# Interface review of a minibinder against ecotin

The target is ecotin from Photobacterium, a member of a family of bacterial serine protease inhibitors. Its site combines a short strand and neighboring loops, with exposed backbone, hydrophobic side chains and several charges.

Target sequence: MKKLSTFAVITALMLSGCAANQDVQQADKTDHIAKVRAELKAYPPATEGMQRHVFILDKLENERERLVEVVISKTMKLDCNHYMLPDALEQEDVKGWGYPFYRYDANIEYMVGTLMACPEDKPDVEKTVRAPRRELYRYNSKLPLVIYAPENLDVSYRLWQPSAK

Starting design, a 65-residue minibinder: QFDWDGVTLIKKGKKIPLKKLPKEPERDGDSYEFYYEDEKGNKYKFYIRFYDGEPYVSSIKELKN

The two are predicted to dock like this:
């Protein structure tokens, strides 16, 4: 009885060492996601015709040097002219908390483009139109990146960092 | 490079050529109000903001006659 218990403990320690390292890394990621998702209770619900987009940013070393671009886009068939979505992206703060969030409140049924004469024999092609990039925002993995935009728009983000040289 | 004297408005998937009216733009906070007209005489107010000298349309309102 006691002899078998000694061998099992030694074997468990060896396996526990490897598994504990992987479990600690998974637990850290899970804990981070859970902590950041808990902050969502402070953010308002989406209003009629709007969708709330939520991104959980990874913890990074030296987040102060990182910037976030919010990307609002739509893919549609267009002619040879150059089109743009309205410049309507704004930063807002959660009441009483000061947590930033972003709202794109535009009538996307209206877009403006150039007035060039397009070749008659060229059909409309799929193009991605974007709202203008107005600002880059601070990277903060402790808060969710929360963006409200009309339904049927594509919402994403891009990360910016200093060039190495 | 973008000629703002004539623009294409996409309205609900329809292309509408607009011509800028000669009325002086009016300032409204951080934007300027420009006026455009289509071929049927319908008028549109453009709210335009400038960043580094480049114009960006923030919103468009159709005007009633």
């Amino acid at each position: 009885m006691k002899k078998l218990s000694t061998f099992a403990v030694i074997t468990a320690l060896m396996l526990s060492g490897c598994a504990a390292n992987q479990d600690v890394q998974q637990a850290d990621k899970t804990d981070h996601i859970a902590k950041v998702r808990a902050e969502l209770k402070a953010y308002p619900p989406a209003t009629e015709g709007m969708q709330r987009h939520v991104f959980i940013l990874d913890k990074l070393e030296n987040e102060r040097e990182r910037l976030v671009e919010v990307v609002i886009s739509k893919t549609m068939k267009l002619d040879c002219n150059h089109y743009m979505l309205p410049d309507a992206l704004e930063q807002e703060d959660v009441k009483g908390w000061g947590y930033p969030f972003y709202r794109y409140d535009a009538n996307i049924e209206y877009m403006v483009g150039t007035l060039m004469a397009c070749p008659e024999d060229k059909p409309d092609v799929e193009k991605t139109v974007r709202a203008p990039r107005r600002e880059l925002y601070r990277y903060n993995s402790k808060l969710p990146l929360v963006i409200y935009a009309p339904e049927n728009l594509d919402v994403s983000y891009r990360l910016w960092q200093p060039s190495a040289k | 490079q973008f000629d703002w004297d004539g623009v294409t408005l996409i309205k609900k998937g329809k292309k509408i050529p607009l011509k800028k009216l000669p009325k002086e733009p009016e300032r409204d906070g951080d934007s300027y109000e420009f006026y455009y007209e289509d071929e049927k005489g319908n008028k549109y107010k453009f709210y335009i903001r400038f960043y580094d000298g480049e114009p960006y349309v923030s919103s468009i309102k159709e005007l009633k006659n």

All structures and effects on binding here were computed, and none was measured. Mutations and residues numbered up to 65 belong to the binder; higher numbers belong to the target.

Initially, binder strand 1 paired with the target backbone at Met111 and Gly113, while strand 6 paired with Asp87. Each trial was compared with the parent sequence, meaning the best design up to that point.

## The Arg134 side and the Leu115 edge

The first trial, L9W+R49L+Y56R, was predicted to bind far worse than the parent sequence. No reliable pose emerged. Leu9 had packed on Tyr110, Arg49 had formed salt bridges with Asp87 and Glu90, and Tyr56 had rested on Met84, Asp87 and Pro132. Disturbing these together left the cause unclear.

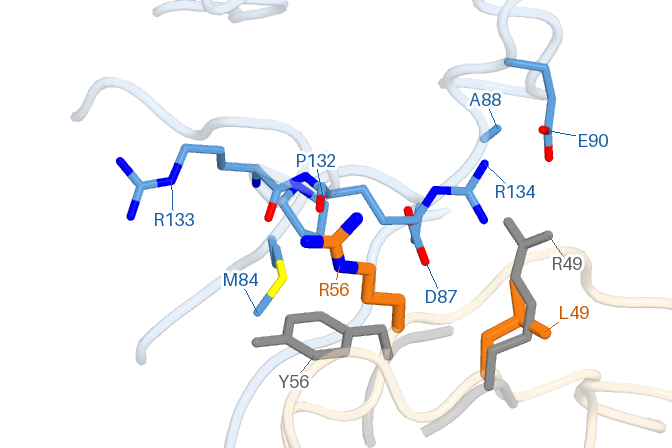
Y56R and R49L laid onto the earlier pose near Asp87, Glu90 and Arg134, with old side chains gray, new ones orange and target residues blue. The close-ups each come from a single predicted structure, whose polar contacts are dashed; the text counts only contacts that most of the models share.

With G6N+P17A, predicted association improved, and this variant became the parent sequence. Position 6 in strand 1 still only grazed Leu115, and position 17 in strand 2 still packed against it. Lys15 lost its salt bridge to Asp124, so the contacts did not explain the gain.

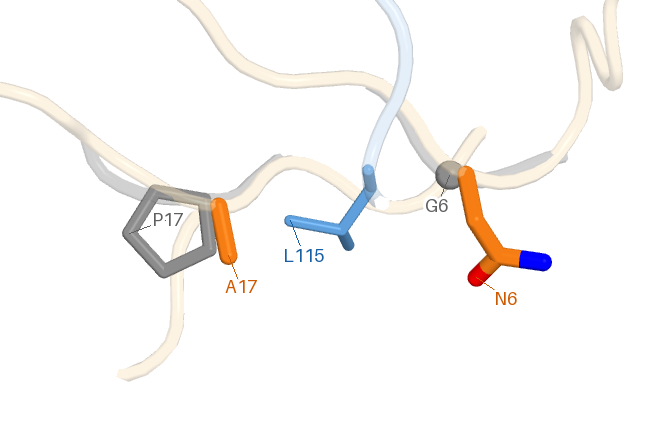
P17A and G6N beside target Leu115.

N6V+Y51W+I60M was likely a large setback. Val6 packed on Leu115, but Trp51 in strand 5 lacked the hydrogen bond tyrosine had made to Arg134. Met60 in strand 6 kept Tyr110 and lost Val112. Either loss may have outweighed the added packing.

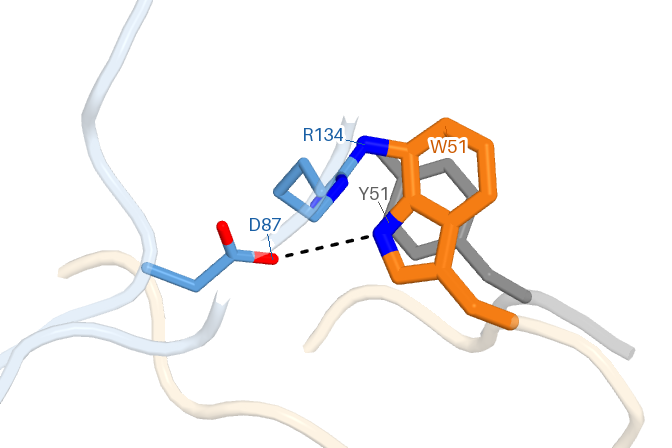
Y51W with target Asp87 and Arg134.

## Along the paired strands

For K12N+V57I, the predicted outcome was a loss of affinity. Ile57 preserved valine's backbone bond to Asp87 and its packing on Val112. Asn12, in the loop after strand 1, lost lysine's packing and backbone bond with Glu109, perhaps loosening that end of the pairing.

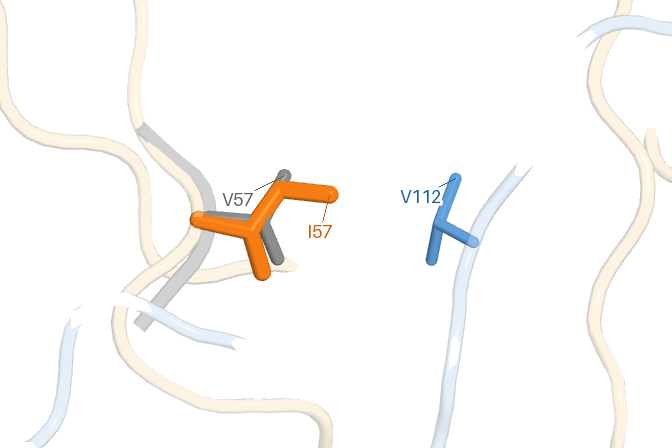
V57I next to target Val112.

Between the parent sequence and F2P+L9A+Y51W, the model strongly preferred the parent. Pro2, in the N-terminal loop, gave up phenylalanine's packing on Gly113 and Thr114, and the small Ala9 no longer reached Tyr110. Trp51 hydrogen-bonded to Asp87 instead of Arg134. Reduced hydrophobic coverage was a plausible cause.

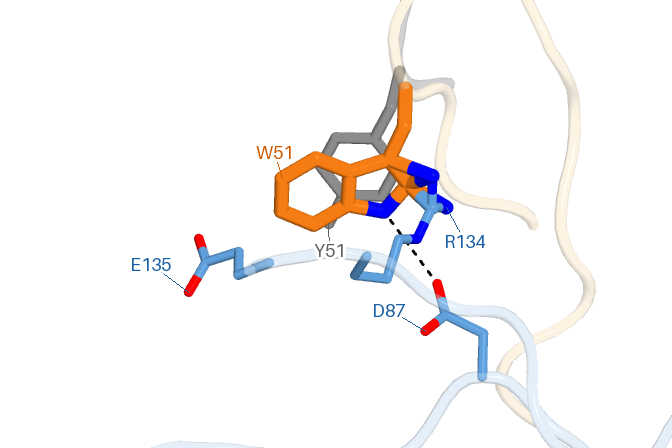
Y51W among target Asp87, Arg134 and Glu135.

With N6S+I10Y, predicted association held about level, and the parent sequence stayed. Ser6 brushed Leu115 as asparagine had. Tyr10 kept the backbone bond to Met111 and the packing on Tyr83 and Met111, while also reaching Met76 and Leu78. There was apparently room for a ring, but no evident reward.

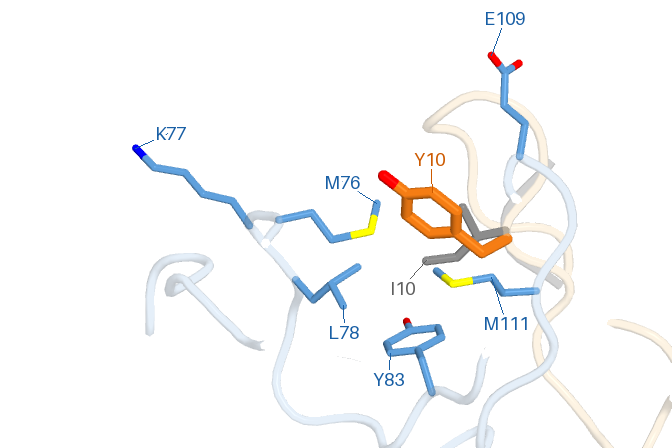
I10Y with target Met76, Leu78, Tyr83 and Met111.

K12R+K15R was likely a wash and was not kept. Arg12 added a salt bridge to its existing contacts with Glu109. Arg15, in strand 2, retained the bridge to Asp79 and added one to Asp124. Extra ion pairs may have brought little because charged groups must shed water to form them.

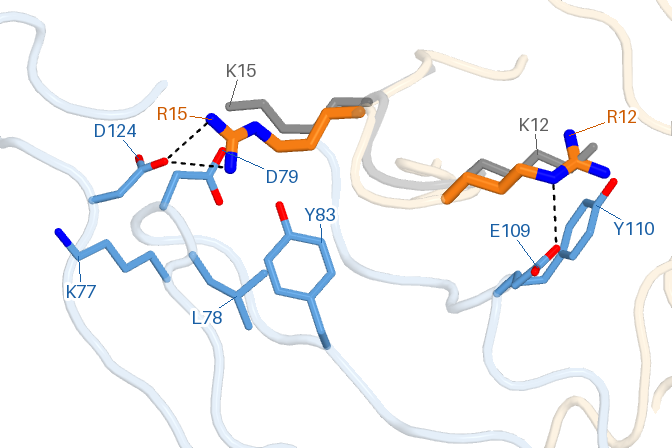
K15R and K12R near target Asp79, Glu109 and Asp124.

The forecast for F2M+L9V+K15M was lower affinity. Met2 still lay on Gly113 and Thr114, and Val9 on Tyr110, but neutral Met15 could not bridge to Asp79. That missing charge was the clearest change, though poorer fit at the other positions could have contributed.

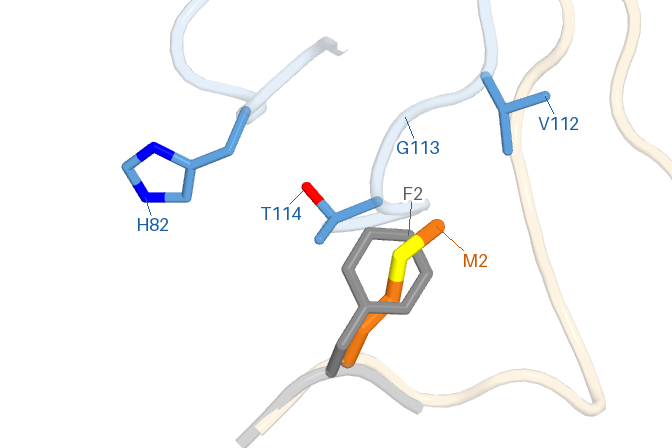
F2M near target Val112, Gly113 and Thr114.

## The acidic residues and the Tyr110 face

Against K15Q+R49Q+I60Q, the parent sequence was by far the better predicted binder. The variant had no dependable pose. Glutamine removed the charges that had paired with Asp79 and Glu90, and put a polar group where Ile60 had covered Tyr110 and Val112. Any of these could have mattered.

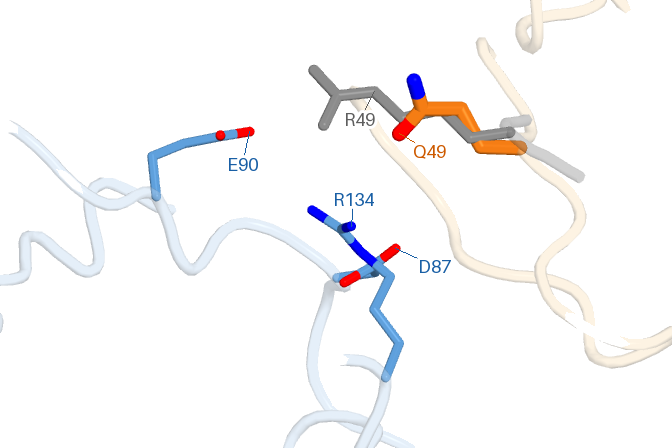
R49Q laid onto the earlier pose near target Asp87, Glu90 and Arg134.

With L9Q+K15R, modelled association deteriorated sharply. Arg15 bridged Asp79 and Asp124 and hydrogen-bonded to Tyr83. Gln9 traded Tyr110 packing for a bond to the Glu109 backbone, while Lys11 lost Tyr110 and Lys12 lost Glu109. Since K15R had been tolerated in another combination, uncovering Tyr110 was the likelier cause.

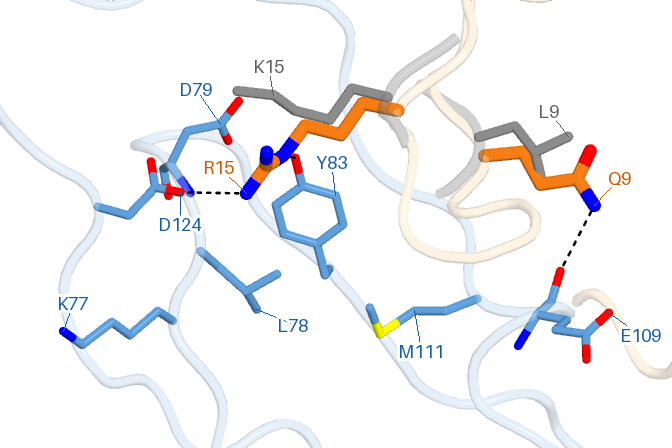
K15R and L9Q with target Asp79, Tyr83, Glu109 and Asp124.

K12N+Y56K+I60W was expected to be a major setback. The model could not place it confidently. It altered the Glu109 contact, put a charge at the position packed on Asp87 and Pro132, and added bulk over Tyr110 and Val112. These effects could not be separated.

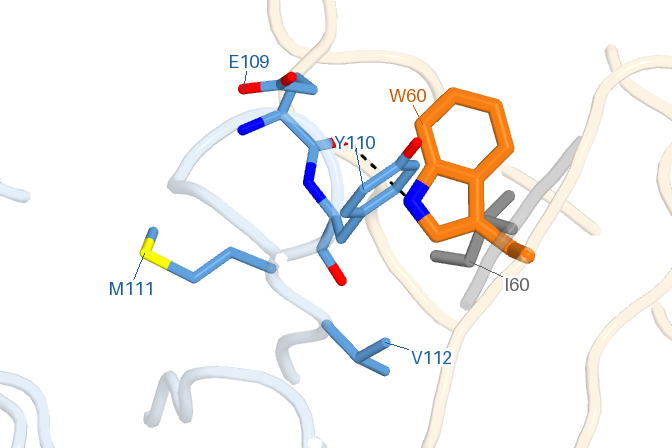
I60W near target Tyr110 and Val112.

## Around Val112

For V7I+T8L, the prediction was a large loss of affinity. In strand 1, Ile7 still touched Val112. Leu8 kept the backbone bond to Gly113 and added packing on Leu115, but lacked threonine's hydrogen bond to the Thr114 backbone. Binder Phe46 also lost Val112, although Phe2 gained it. Position 8 may need a polar side chain, or Ile7 may have displaced its neighbors.

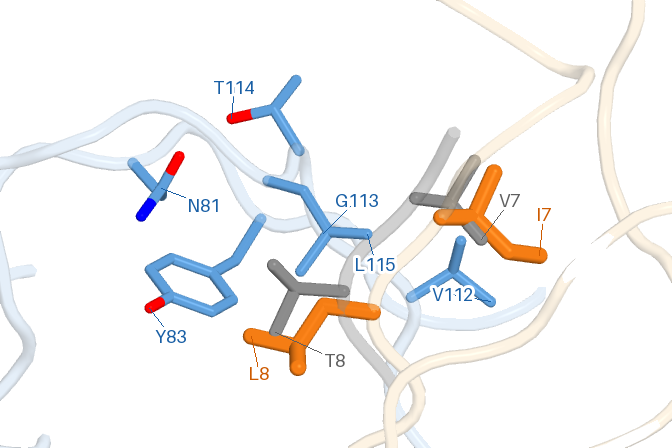
T8L and V7I near target Tyr83, Val112, Thr114 and Leu115.

Compared with the parent sequence, V7H+K11I+A17V was a much poorer predicted binder. It found no convincing pose. The original residues had packed on Val112, Tyr110 and Leu115, respectively. A larger, polar histidine against Val112 was one possible mismatch.

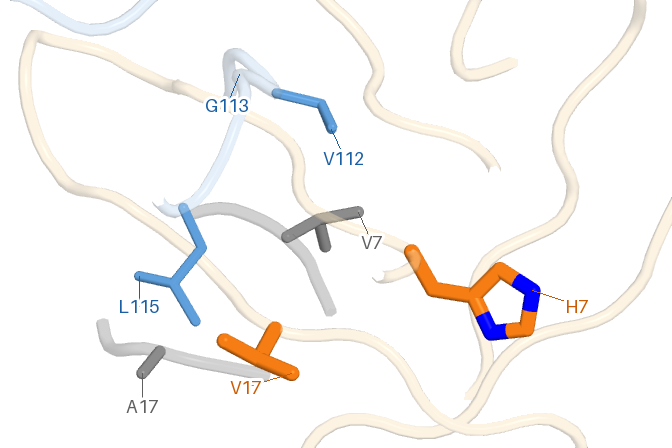
V7H and A17V laid onto the earlier pose near target Val112, Gly113 and Leu115.

With K11L+V57P+S58K, computed association strengthened, and the mutations were carried forward. Pro57 added Met84 to valine's packing on Val112 and kept the Asp87 backbone bond, for which proline can offer its carbonyl. The backbone at position 58, previously only grazing the Asp87 loop, now bonded to Tyr110, as did that of Ser59. Trp4 gained Val112, while Leu11 made only glancing contact where lysine had packed on Tyr110. Better seating of strand 6 may have driven the gain.

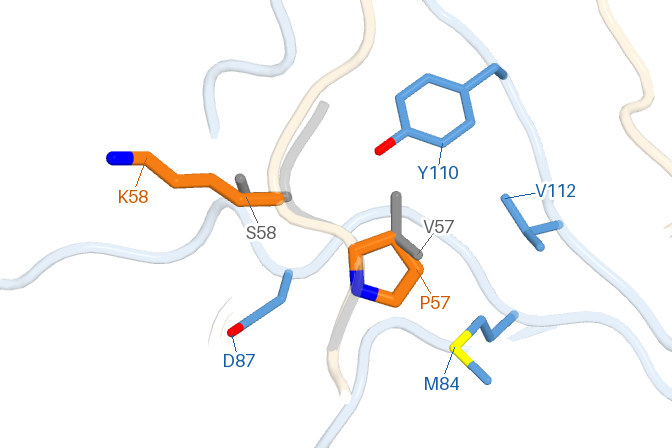
V57P and S58K with target Met84, Asp87, Tyr110 and Val112.

T8Q+K15R+P57W likely made little difference, so the parent sequence remained. Gln8 preserved the bond to the Thr114 backbone, and both it and Arg15 hydrogen-bonded to Tyr83. Trp57 spread across Met84 to Pro86 and Tyr110 to Val112. However, Lys58 and Ser59 lost their bonds to Tyr110, possibly offsetting the additions.

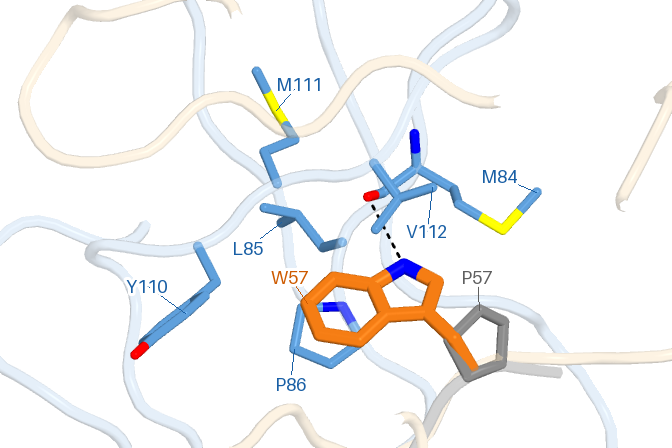
P57W among target Met84, Pro86, Tyr110 and Val112.

## The Asp87 and Asp79 loops

For R27K+S31I+Y56I, the predicted result was higher affinity, giving a new parent sequence. Positions 27 and 31, in strands 3 and 4, had no stable target contact before or after. Ile56 packed on Asp87 and Pro132, as tyrosine had. Lys58 gained a salt bridge and a hydrogen bond with Asp87, while Arg49 lost its bridges and Asp30 was no longer close to the like-charged Glu90. This rearrangement may have helped, despite bringing Lys58 near Arg134.

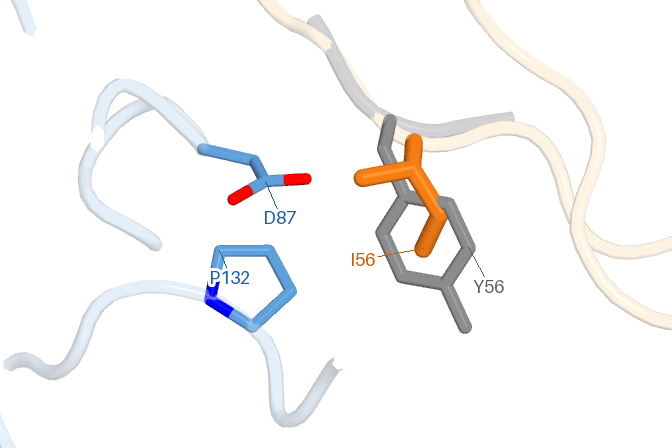
Y56I against target Asp87 and Pro132.

Of the parent sequence and L9V+K15I, the parent was predicted to bind far better. Val9 still touched Tyr110, but Ile15 lost the Asp79 salt bridge and made no lasting contact. Packing also disappeared between Trp4 and Val112, Thr8 and Tyr83, and Ala17 and Leu115, suggesting a broader shift that new contacts elsewhere did not offset.

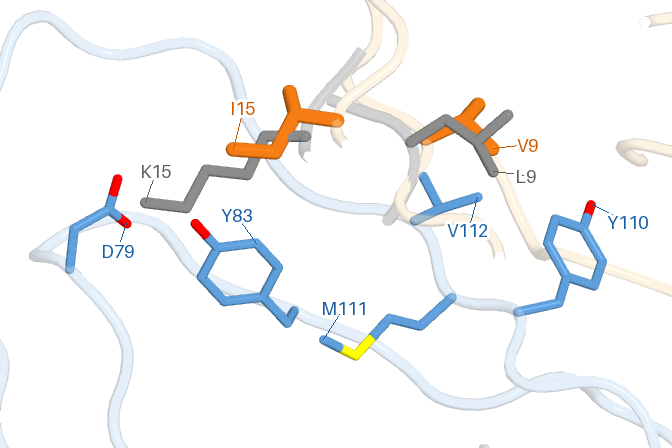
L9V and K15I near target Asp79, Tyr83 and Tyr110.

With F2I+K15P+K27R, predicted association weakened. Ile2 kept Gly113 and Thr114 but lost phenylalanine's contact with Met84, and position 27 stayed out of contact. Pro15 gave up the Asp79 bridge and, lacking a backbone NH, may also have disturbed strand 2.

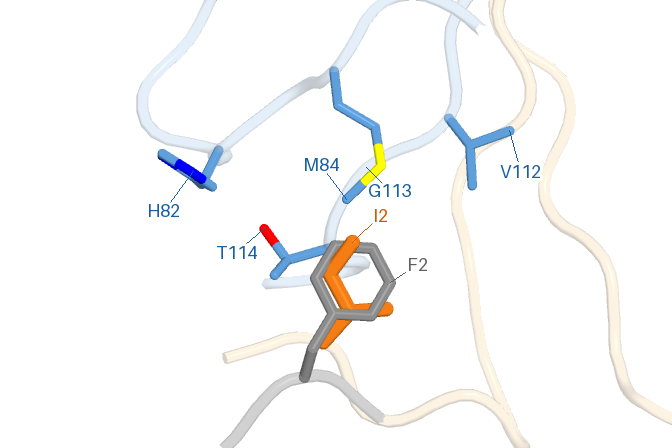
F2I near target Met84, Gly113 and Thr114.

## The interface as a whole

The best design combined G6N+K11L+P17A+R27K+S31I+Y56I+V57P+S58K. It was predicted to bind far better than the start, with a confidently modelled interface.

Final sequence: QFDWDNVTLILKGKKIALKKLPKEPEKDGDIYEFYYEDEKGNKYKFYIRFYDGEPIPKSIKELKN

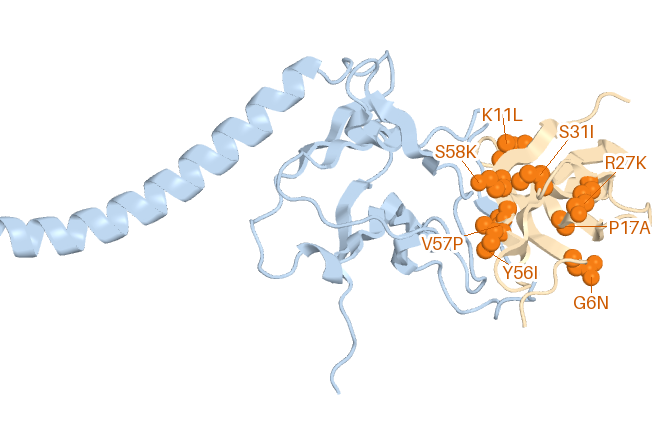
The final complex, with the target pale blue, the binder pale orange and side chains that differ from the start as orange spheres.

Every trial combined mutations, so preferences at single positions remain inferences. The predictions favored backbone pairing from binder positions 8, 10 and 57 to target Gly113, Met111 and Asp87, surrounded by hydrophobic packing. Leu9 and Ile60 covered Tyr110; Trp4, Val7, Phe46 and Pro57 covered Val112; Phe2 lay over Met84, Gly113 and Thr114; and Ile56 met Pro132. Every variant that replaced Phe2, Val7, Leu9 or Ile60 fared worse, even with another hydrophobic residue.

The favored polar contacts were a side chain at position 8 able to hydrogen-bond to the Thr114 backbone, lysine or arginine at 15 facing Asp79, and Lys58 beside Asp87 and Glu90. The predictions argued against neutralizing position 15 and, less clearly, against neutralizing 49 or placing a positive charge at 56. Variants with larger aromatic residues at 10 or 57 made more contacts without improving predicted binding.